Design review of a minibinder against a Paraburkholderia DUF3800 domain-containing protein

The starting design was a 69-residue minibinder that sat against a DUF3800 domain-containing protein from Paraburkholderia, using a strand, three helices and a tail. Every structure and every effect on binding described here was computed rather than measured.

Target sequence: MSHPESPNGLNIFVDESGTFVLSNRKSAFCVVAAYVIPDRQLNEVADLISALRADSGAGAETKLRDLAEDSYGAFLGSLGRLGGLAFAVAVDVGLHRSEQVEHHRNMQARKIRENVPKMLYEEGRAALASLADGIETLPLQLYTQLVCQVGLFHTILTKAPLYFVQRDPSALSAFRWRID

Starting design: KSIEIEIPFSEFAESGRPADERYLAALALAFATIKAKRSGESSRDILDAVLDFLRPLRKDPDFDLEPPD

Co-folded model of the target and the binder:
């Protein structure tokens, strides 16, 4: 703030379990969430979380779902007031047959490989070919996780800069990914 | 085991690129994190893998990768 190059950055906390988002059965949904917090607001957000945990006290073993739901709504409201963002992606994996997932995986790999001849340099061609091979060999459960995470990360990379360029542009100097 | 990676904004995308470099960056990061969880790779190894993927692609001015469906 006092200098154009003062240290700041965006902290992107990725939570694959959906700890603060949804109470879903694992076999039915793949849920990933992220909370995007500039360096300068980290202490205030930490205080917020500590206060919310203190308030959720001794009744935890009997009403975890109810307390988490109300506390989560309050957390999101306060996060927004502090200038942070929350993102979530959910995919209903229980509705897809393994053949459909396998077809999607093979199509993704094919689309990547179609770009290999478009690259002018051998290093880029090798990078794309290696990525396509890696994706095509993923077990289907991991491929489904990949789809969720790509959606989440792509949304963050496209939308968080639009939000922060107006509100806290120095936060865009670094992306600090913290992935559980 | 959390993964902690710091990447300067300039490594993800610079203005003026016609390809969806942000989709590629998302794909590279997501793929690297999935691999790292299986193999126990460090955050530094993941960072290096992402950068080793992105930097060669950034040399190519005609790159255009469309997301599926």
């Amino acid at each position: 703030m006092s200098h154009p190059e003062s240290p700041n950055g965006l902290n992107i906390f990725v939570d694959e379990s959906g700890t603060f988002v949804l109470s879903n059965r694992k076999s039915a949904f793949c849920v990933v969430a992220a909370y995007v917090i500039p360096d300068r607001q980290l202490n205030e957000v930490a205080d917020l979380i500590s206060a919310l945990r203190a308030d959720s006290g001794a009744g935890a073993e009997t009403k975890l779902r109810d307390l988490a739901e109300d506390s989560y709504g309050a957390f999101l409201g306060s996060l927004g007031r502090l200038g942070g963002l929350a993102f979530a992606v959910a995919v209903d994996v229980g509705l897809h047959r393994s053949e459909q997932v396998e077809h999607h995986r093979n199509m993704q790999a094919r689309k990547i490989r179609e770009n290999v001849p478009k690259m002018l340099y051998e290093e880029g061609r090798a990078a794309l070919a290696s990525l396509a091979d890696g994706i095509e060999t993923l077990p289907l459960q991991l491929y489904t996780q990949l789809v969720c995470q790509v959606g989440l990360f792509h949304t963050i990379l496209t939308k968080a800069p639009l939000y922060f360029v107006q509100r806290d542009p120095s936060a865009l100097s670094a992306f600090r990914w913290r992935i559980d | 085991k959390s993964i902690e990676i710091e990447i300067p904004f300039s490594e993800f995308a610079e203005s003026g690129r016609p390809a969806d470099e942000r989709y590629l960056a998302a794909l590279a990061l997501a793929f690297a994190t999935i691999k790292a969880k299986r193999s126990g790779e460090s955050s530094r190894d993941i960072l290096d893998a992402v950068l080793d993927f992105l930097r060669p692609l950034r040399k190519d001015p005609d790159f255009d990768l469309e997301p599926p469906d």

The binder's strand paired with a target strand through the backbones of Ile3, Ile5 and Ile7, while its Glu4 and Glu6 formed salt bridges with target Arg178 and Arg176. Its second helix lay across a largely hydrophobic surface that included target Leu131, Leu146, Val150 and Phe153. Its third helix covered target Ala127 and Leu128, and its tail ran past the target's Met119–Tyr121 loop. This design was the first incumbent, the best so far, from which a candidate was made and against which it was judged.

The first candidate combined Ala19→Glu and Asp60→Glu, and on this prediction the pair would make binding stronger. In the binder's second helix, Ala19 had no steady contact, whereas Glu19 hydrogen-bonded to target His154. In the tail, Glu60 kept the aspartate's hydrogen bond to the backbone of target Leu120 and added one to that of Tyr121. Greater reach plausibly helped at both sites, though their contributions could not be separated. Both edits were carried forward.

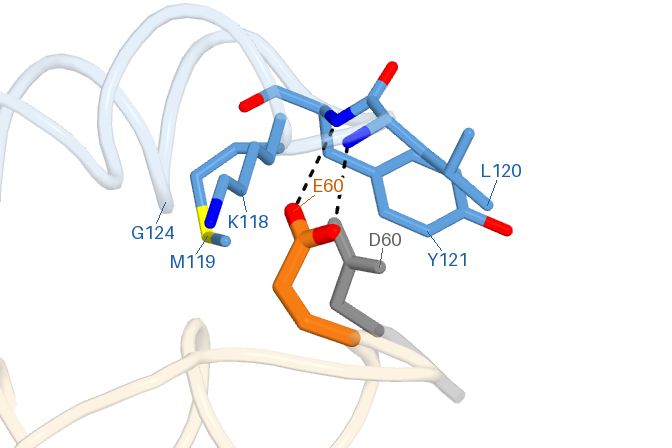
Asp60→Glu beside target Met119, Leu120 and Tyr121, with the old side chain gray, the new one orange and target residues blue. Here and below, any dashes link polar atoms that lie close in one sampled model; some don't hold up in repeat predictions, and the text doesn't count them.

Predicted affinity after Pro56→Ile stood above that of the incumbent. Both residues rested against target Glu123 from the binder's third helix, so the local contacts did not explain the gain. Replacing proline, which cannot donate a backbone hydrogen bond, may have steadied the helix. The edit was kept.

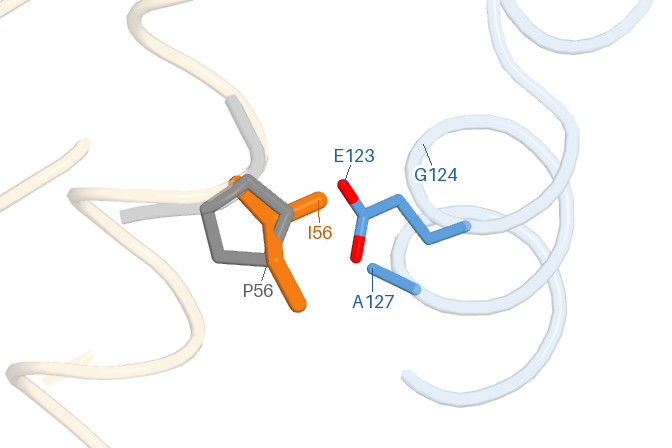
Pro56→Ile beside target Glu123, Gly124 and Ala127.

The binder was next altered by Ala30→Ile and Glu60→Val, and its modelled grip was greatly loosened. No reliable bound arrangement emerged, leaving only the old contacts as clues. Binder Ala30 had nestled against target Gln149, Val150 and Phe153, where isoleucine may not fit, and valine could not reproduce the side-chain hydrogen bonds of Glu60. Either edit could have been responsible, and neither was kept.

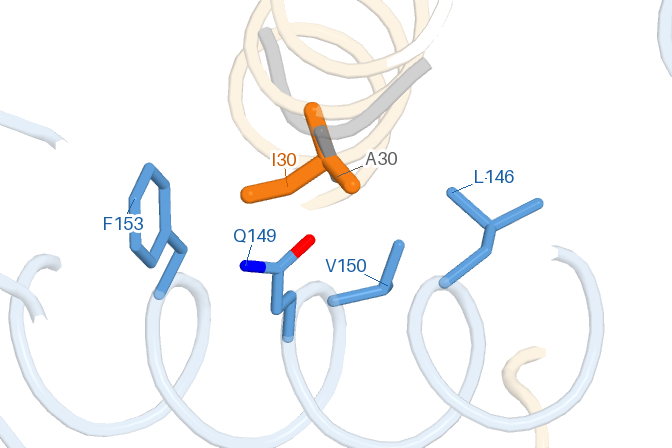
Ala30→Ile among target Leu146, Gln149, Val150 and Phe153.

Versus the incumbent, the candidate with Ala30→Ser and Phe31→Tyr was predicted to bind about equally well. Serine preserved the alanine's packing and added a hydrogen bond to target Gln149. Tyrosine stayed on target Leu131, Gly134 and Ile135, trading Leu138 for Leu146. A small residue followed by an aromatic one apparently still fitted, but the hydroxyls brought no net benefit, perhaps because burying them has a cost. The incumbent stayed.

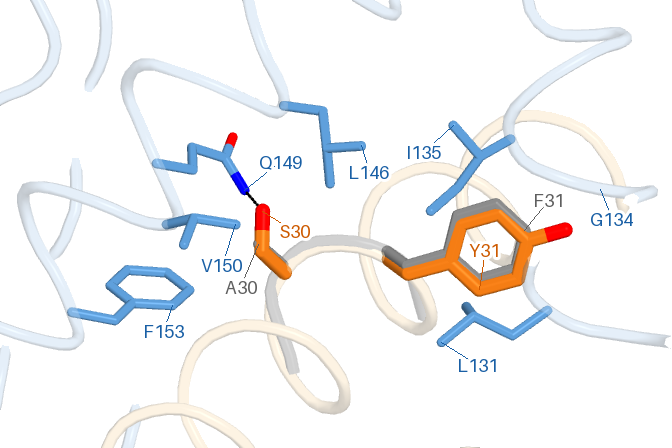
Ala30→Ser and Phe31→Tyr with target Leu131, Ile135, Gln149 and Phe153.

On this prediction, Glu6→Lys with Phe12→Val would make binding much weaker. Lysine replaced the salt bridge to target Arg176 with a close approach between positive charges. In the binder's first helix, Phe12 had reached target Leu157 and Phe175, while the shorter valine found no lasting contact. Repulsion and lost hydrophobic packing were both plausible causes, and the pair was dropped.

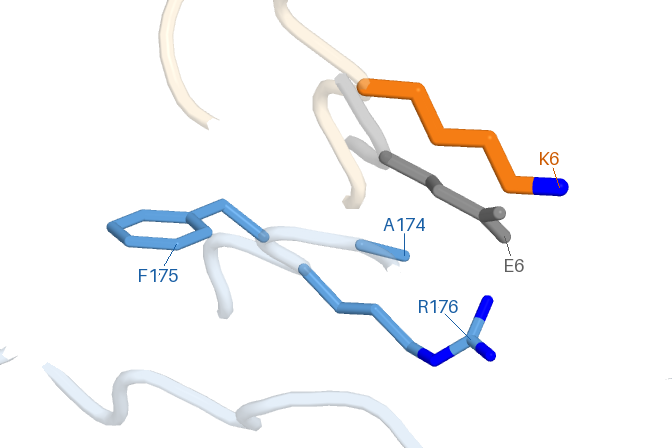
Glu6→Lys beside target Ala174, Phe175 and Arg176.

Computed affinity after Leu65→Ile stood roughly level with that of the incumbent. This tail residue still lay against target Ile112 and now also met Asn115. The site seemed indifferent to the branching of these equally sized hydrophobic side chains, and the incumbent was retained.

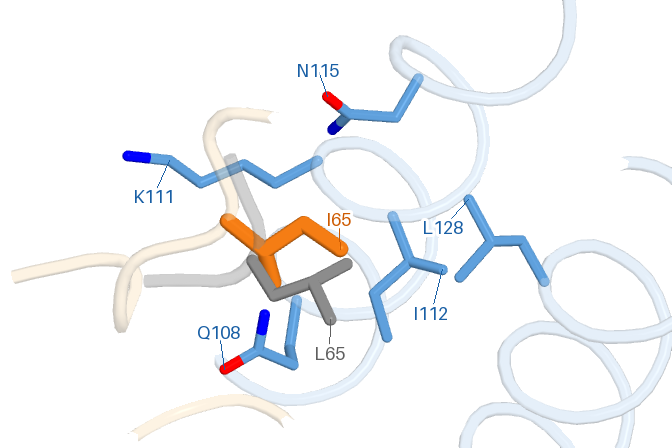
Leu65→Ile near target Ile112, Asn115 and Leu128.

Ile7→Tyr and Asp64→Glu were made together, and the binder's predicted grip was loosened. Tyr7 leaned on target Leu157 and Phe175 but lacked the backbone hydrogen bond that Ile7 had made to Phe175, and the neighboring bond from binder Phe9 to target Ser173 also disappeared. Glu64 kept a backbone hydrogen bond with target Asn115 and gained a salt bridge to Lys118. Disturbed strand pairing may have outweighed the new contacts, although neither edit was tested alone. Both were discarded.

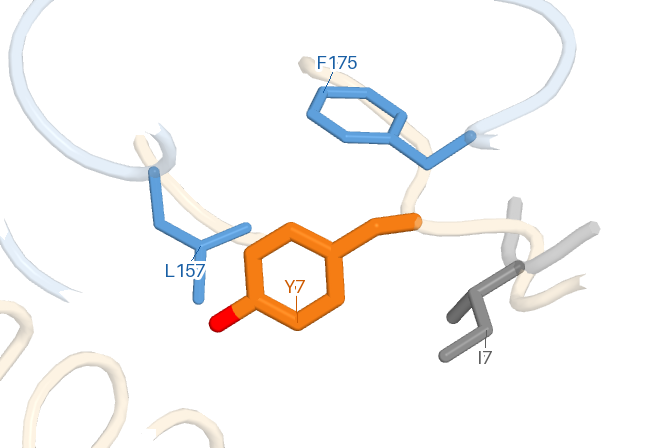
Ile7→Tyr beside target Leu157 and Phe175, with the old binder laid onto the new pose.

Against the incumbent, the candidate with Leu57→Asn and Asp64→Asn was expected to be much the weaker binder. Leu57 had seated the third helix on target Gly124 and Leu128, whereas the polar asparagine only grazed Met119 and Tyr121. Binder Asn64 lost the bond with target Asn115, and binder Lys59 let go of target Tyr121 and Glu123. Together these losses suggested that the helix end and tail had slipped, and the edits were not kept.

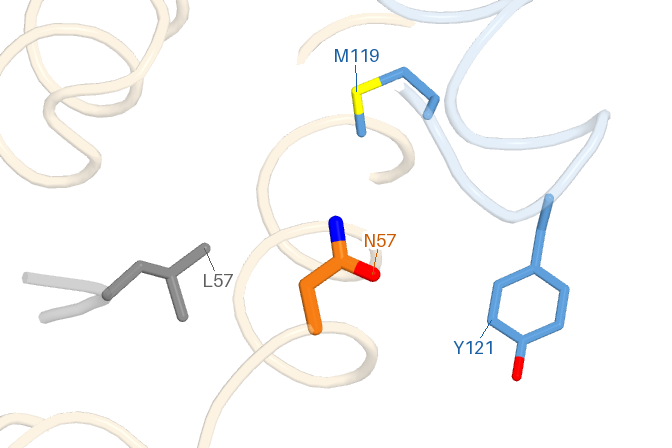
Leu57→Asn near target Met119 and Tyr121, with the old binder laid onto the new pose.

Glu4→Arg with Glu6→Gln would, on this prediction, make binding weaker. Arg4 put a positive charge beside target Arg178, the glutamate's former partner. Gln6 still lay against target Ala174 and Arg176, but offered the arginine a neutral hydrogen bond in place of a salt bridge. This basic edge of the target seemed to prefer acidic partners, and both glutamates stayed.

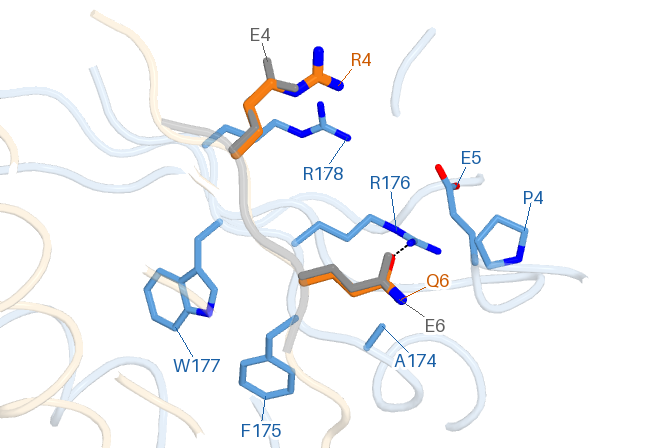
Glu4→Arg and Glu6→Gln along target Ala174 to Arg178.

Modelled affinity after Ala26→Leu and Pro61→Phe stood far below that of the incumbent. Leu26 kept the alanine's contacts with target Phe153 and His154 and reached Leu157, but binder Arg22, Tyr23 and Leu27 lost packing with target Leu157, His154 and Leu131, respectively. The extra bulk may have shifted the second helix. Phe61 also gave up the proline's contact with target Leu120, so the cause remained uncertain. Neither edit went forward.

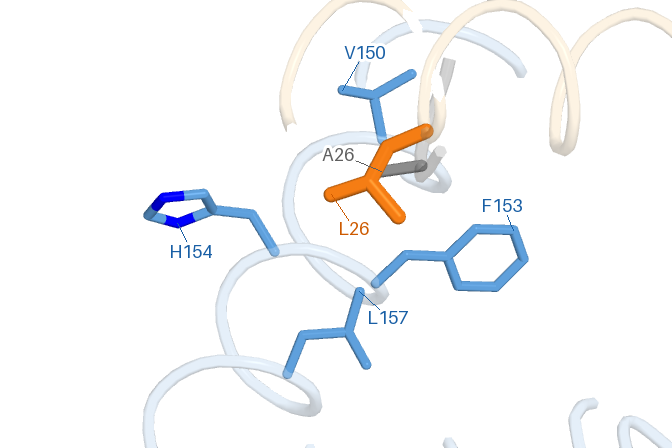
Ala26→Leu among target Val150, Phe153, His154 and Leu157.

The binder was then altered by Tyr23→Arg and Ala32→Tyr, both in the second helix, and its computed grip was tightened. Tyr23 had touched target Val150 and His154, while arginine retained only His154. Binder position 32 had no steady target contact before or after. The contacts did not explain the improvement, and an effect on the binder's own fold was only a possibility. This candidate became the incumbent.

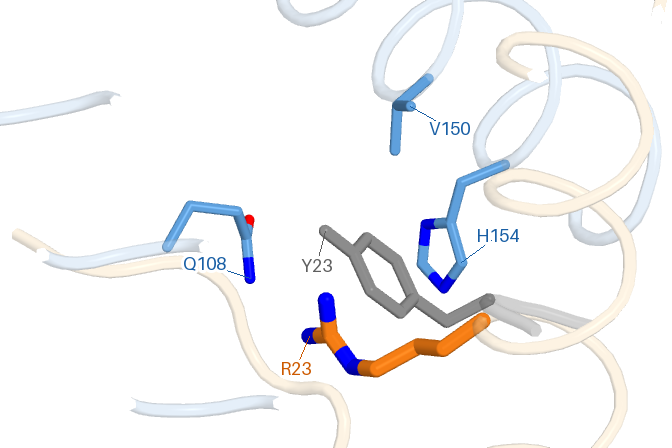
Tyr23→Arg near target Gln108, Val150 and His154.

Versus that incumbent, the Asp64→Ala candidate was predicted to be the weaker binder. The backbone hydrogen bond with target Asn115 faded to a glancing contact. Farther along the tail, Pro67 lost its backbone bond with target Lys111, and Pro68 came away from target His104. Aspartate may have helped hold the tail in a shape that matched the target helix, and it was retained.

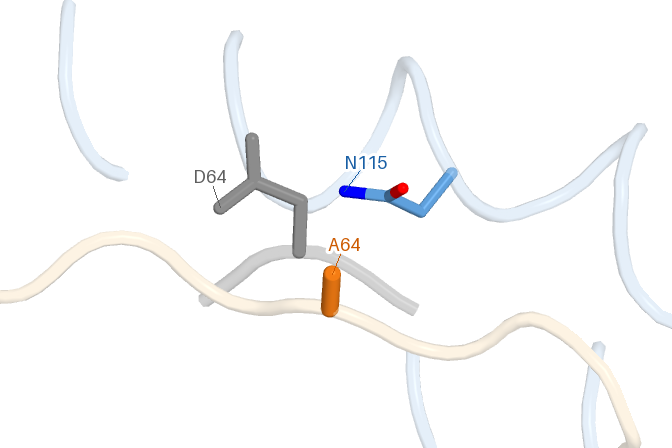
Asp64→Ala beside target Asn115.

On this prediction, Arg38→Lys with Pro67→Asp would weaken binding. Late in the second helix, Arg38 had rested on target Leu142, whereas lysine only brushed Pro139 and Leu142. Asp67 lost the proline's backbone bond with target Lys111 and formed no steady contact despite their opposite charges. Shorter reach at one site or a more flexible tail at the other could account for the result. The pair was set aside.

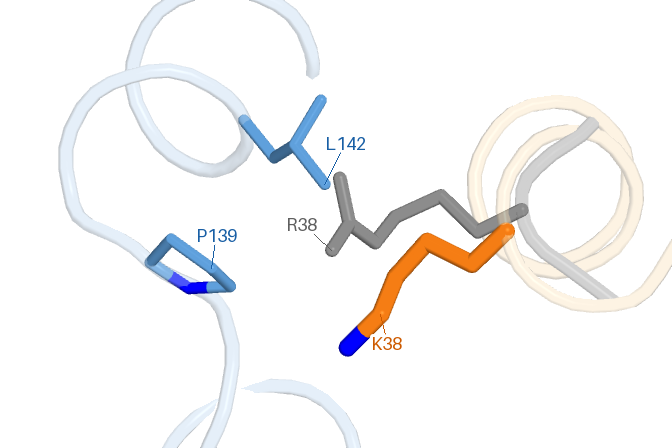
Arg38→Lys beside target Pro139 and Leu142.

Expected affinity after Glu6→Asn and Arg22→Gly stood far below that of the incumbent. Asn6 hydrogen-bonded to target Arg176 without the salt bridge, and nearby binder Phe9 lost its hold on target Leu172 and Ser173. Arg22 had lain across target Leu157 and Thr158 and hydrogen-bonded to the latter, while glycine scarcely met the target and may also have destabilized the helix. Either change could have been costly, and the incumbent stood.

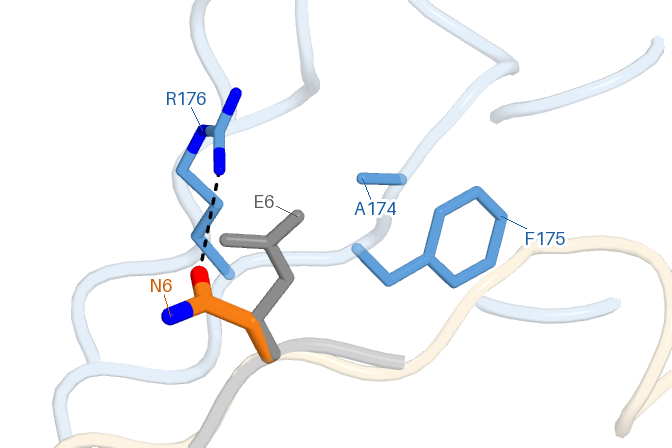
Glu6→Asn beside target Ala174, Phe175 and Arg176.

With Ile5→His and Glu60→Ala, the binder's predicted grip was greatly loosened. The candidate could not be placed on the target with confidence. Ile5 had both paired with and packed against target Trp177, a site that may suit the more polar histidine poorly. Alanine lacked the carboxylate with which Glu60 had held the backbone of target Leu120 and Tyr121. The effects could not be separated, and both edits were dropped.

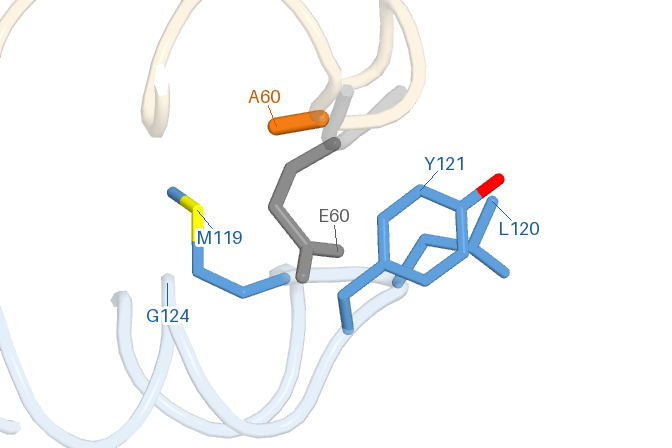
Glu60→Ala beside target Met119, Leu120 and Tyr121.

The best design overall carried Ala19→Glu, Tyr23→Arg, Ala32→Tyr, Pro56→Ile and Asp60→Glu. It was predicted to bind far better than the starting design, with a confidently modelled interface.

Final design: KSIEIEIPFSEFAESGRPEDERRLAALALAFYTIKAKRSGESSRDILDAVLDFLRILRKEPDFDLEPPD

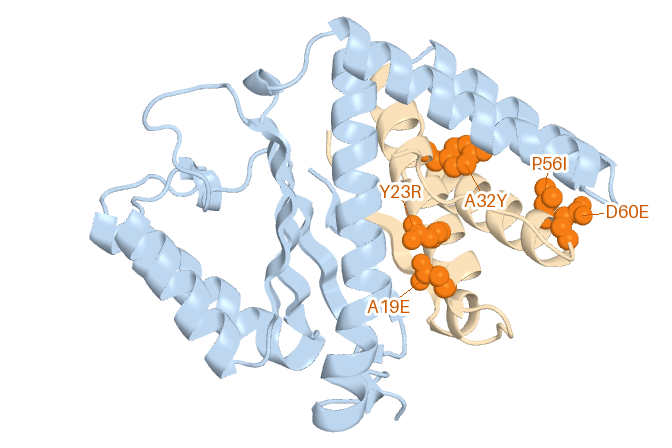
The final complex, with the target pale blue, the binder pale orange and the side chains that differ from the start as orange spheres.

For this target, the predictions favored an intact binder strand, paired through Ile3, Ile5 and Ile7, with glutamates at 4 and 6 facing target Arg178 and Arg176, followed by binder Phe9 and Phe12 on target Phe175. In the second helix they favored small residues at 26 and 30 against target Phe153, surrounded by hydrophobic packing from binder Leu27, Leu29, Ile34 and an aromatic residue at 31. Long polar side chains flanked that patch, with glutamate at 19 and arginine at 22, 23 and 38. In the third helix and tail they favored isoleucine over proline at 56, leucine at 57 for target Leu128, glutamate at 60 for the target's loop backbone, and aspartate at 64.

The predictions disfavored candidates that neutralized or reversed the strand's acidic charges, put rings at 5 or 7, added bulk at 26 or 30, trimmed the side chains at 12 or 22, made 57 polar or 60 nonpolar, or replaced the prolines at 61 or 67. Only the edits at 56 and 65 and the alanine at 64 were tested alone, so the other preferences were inferred from paired edits and modelled contacts.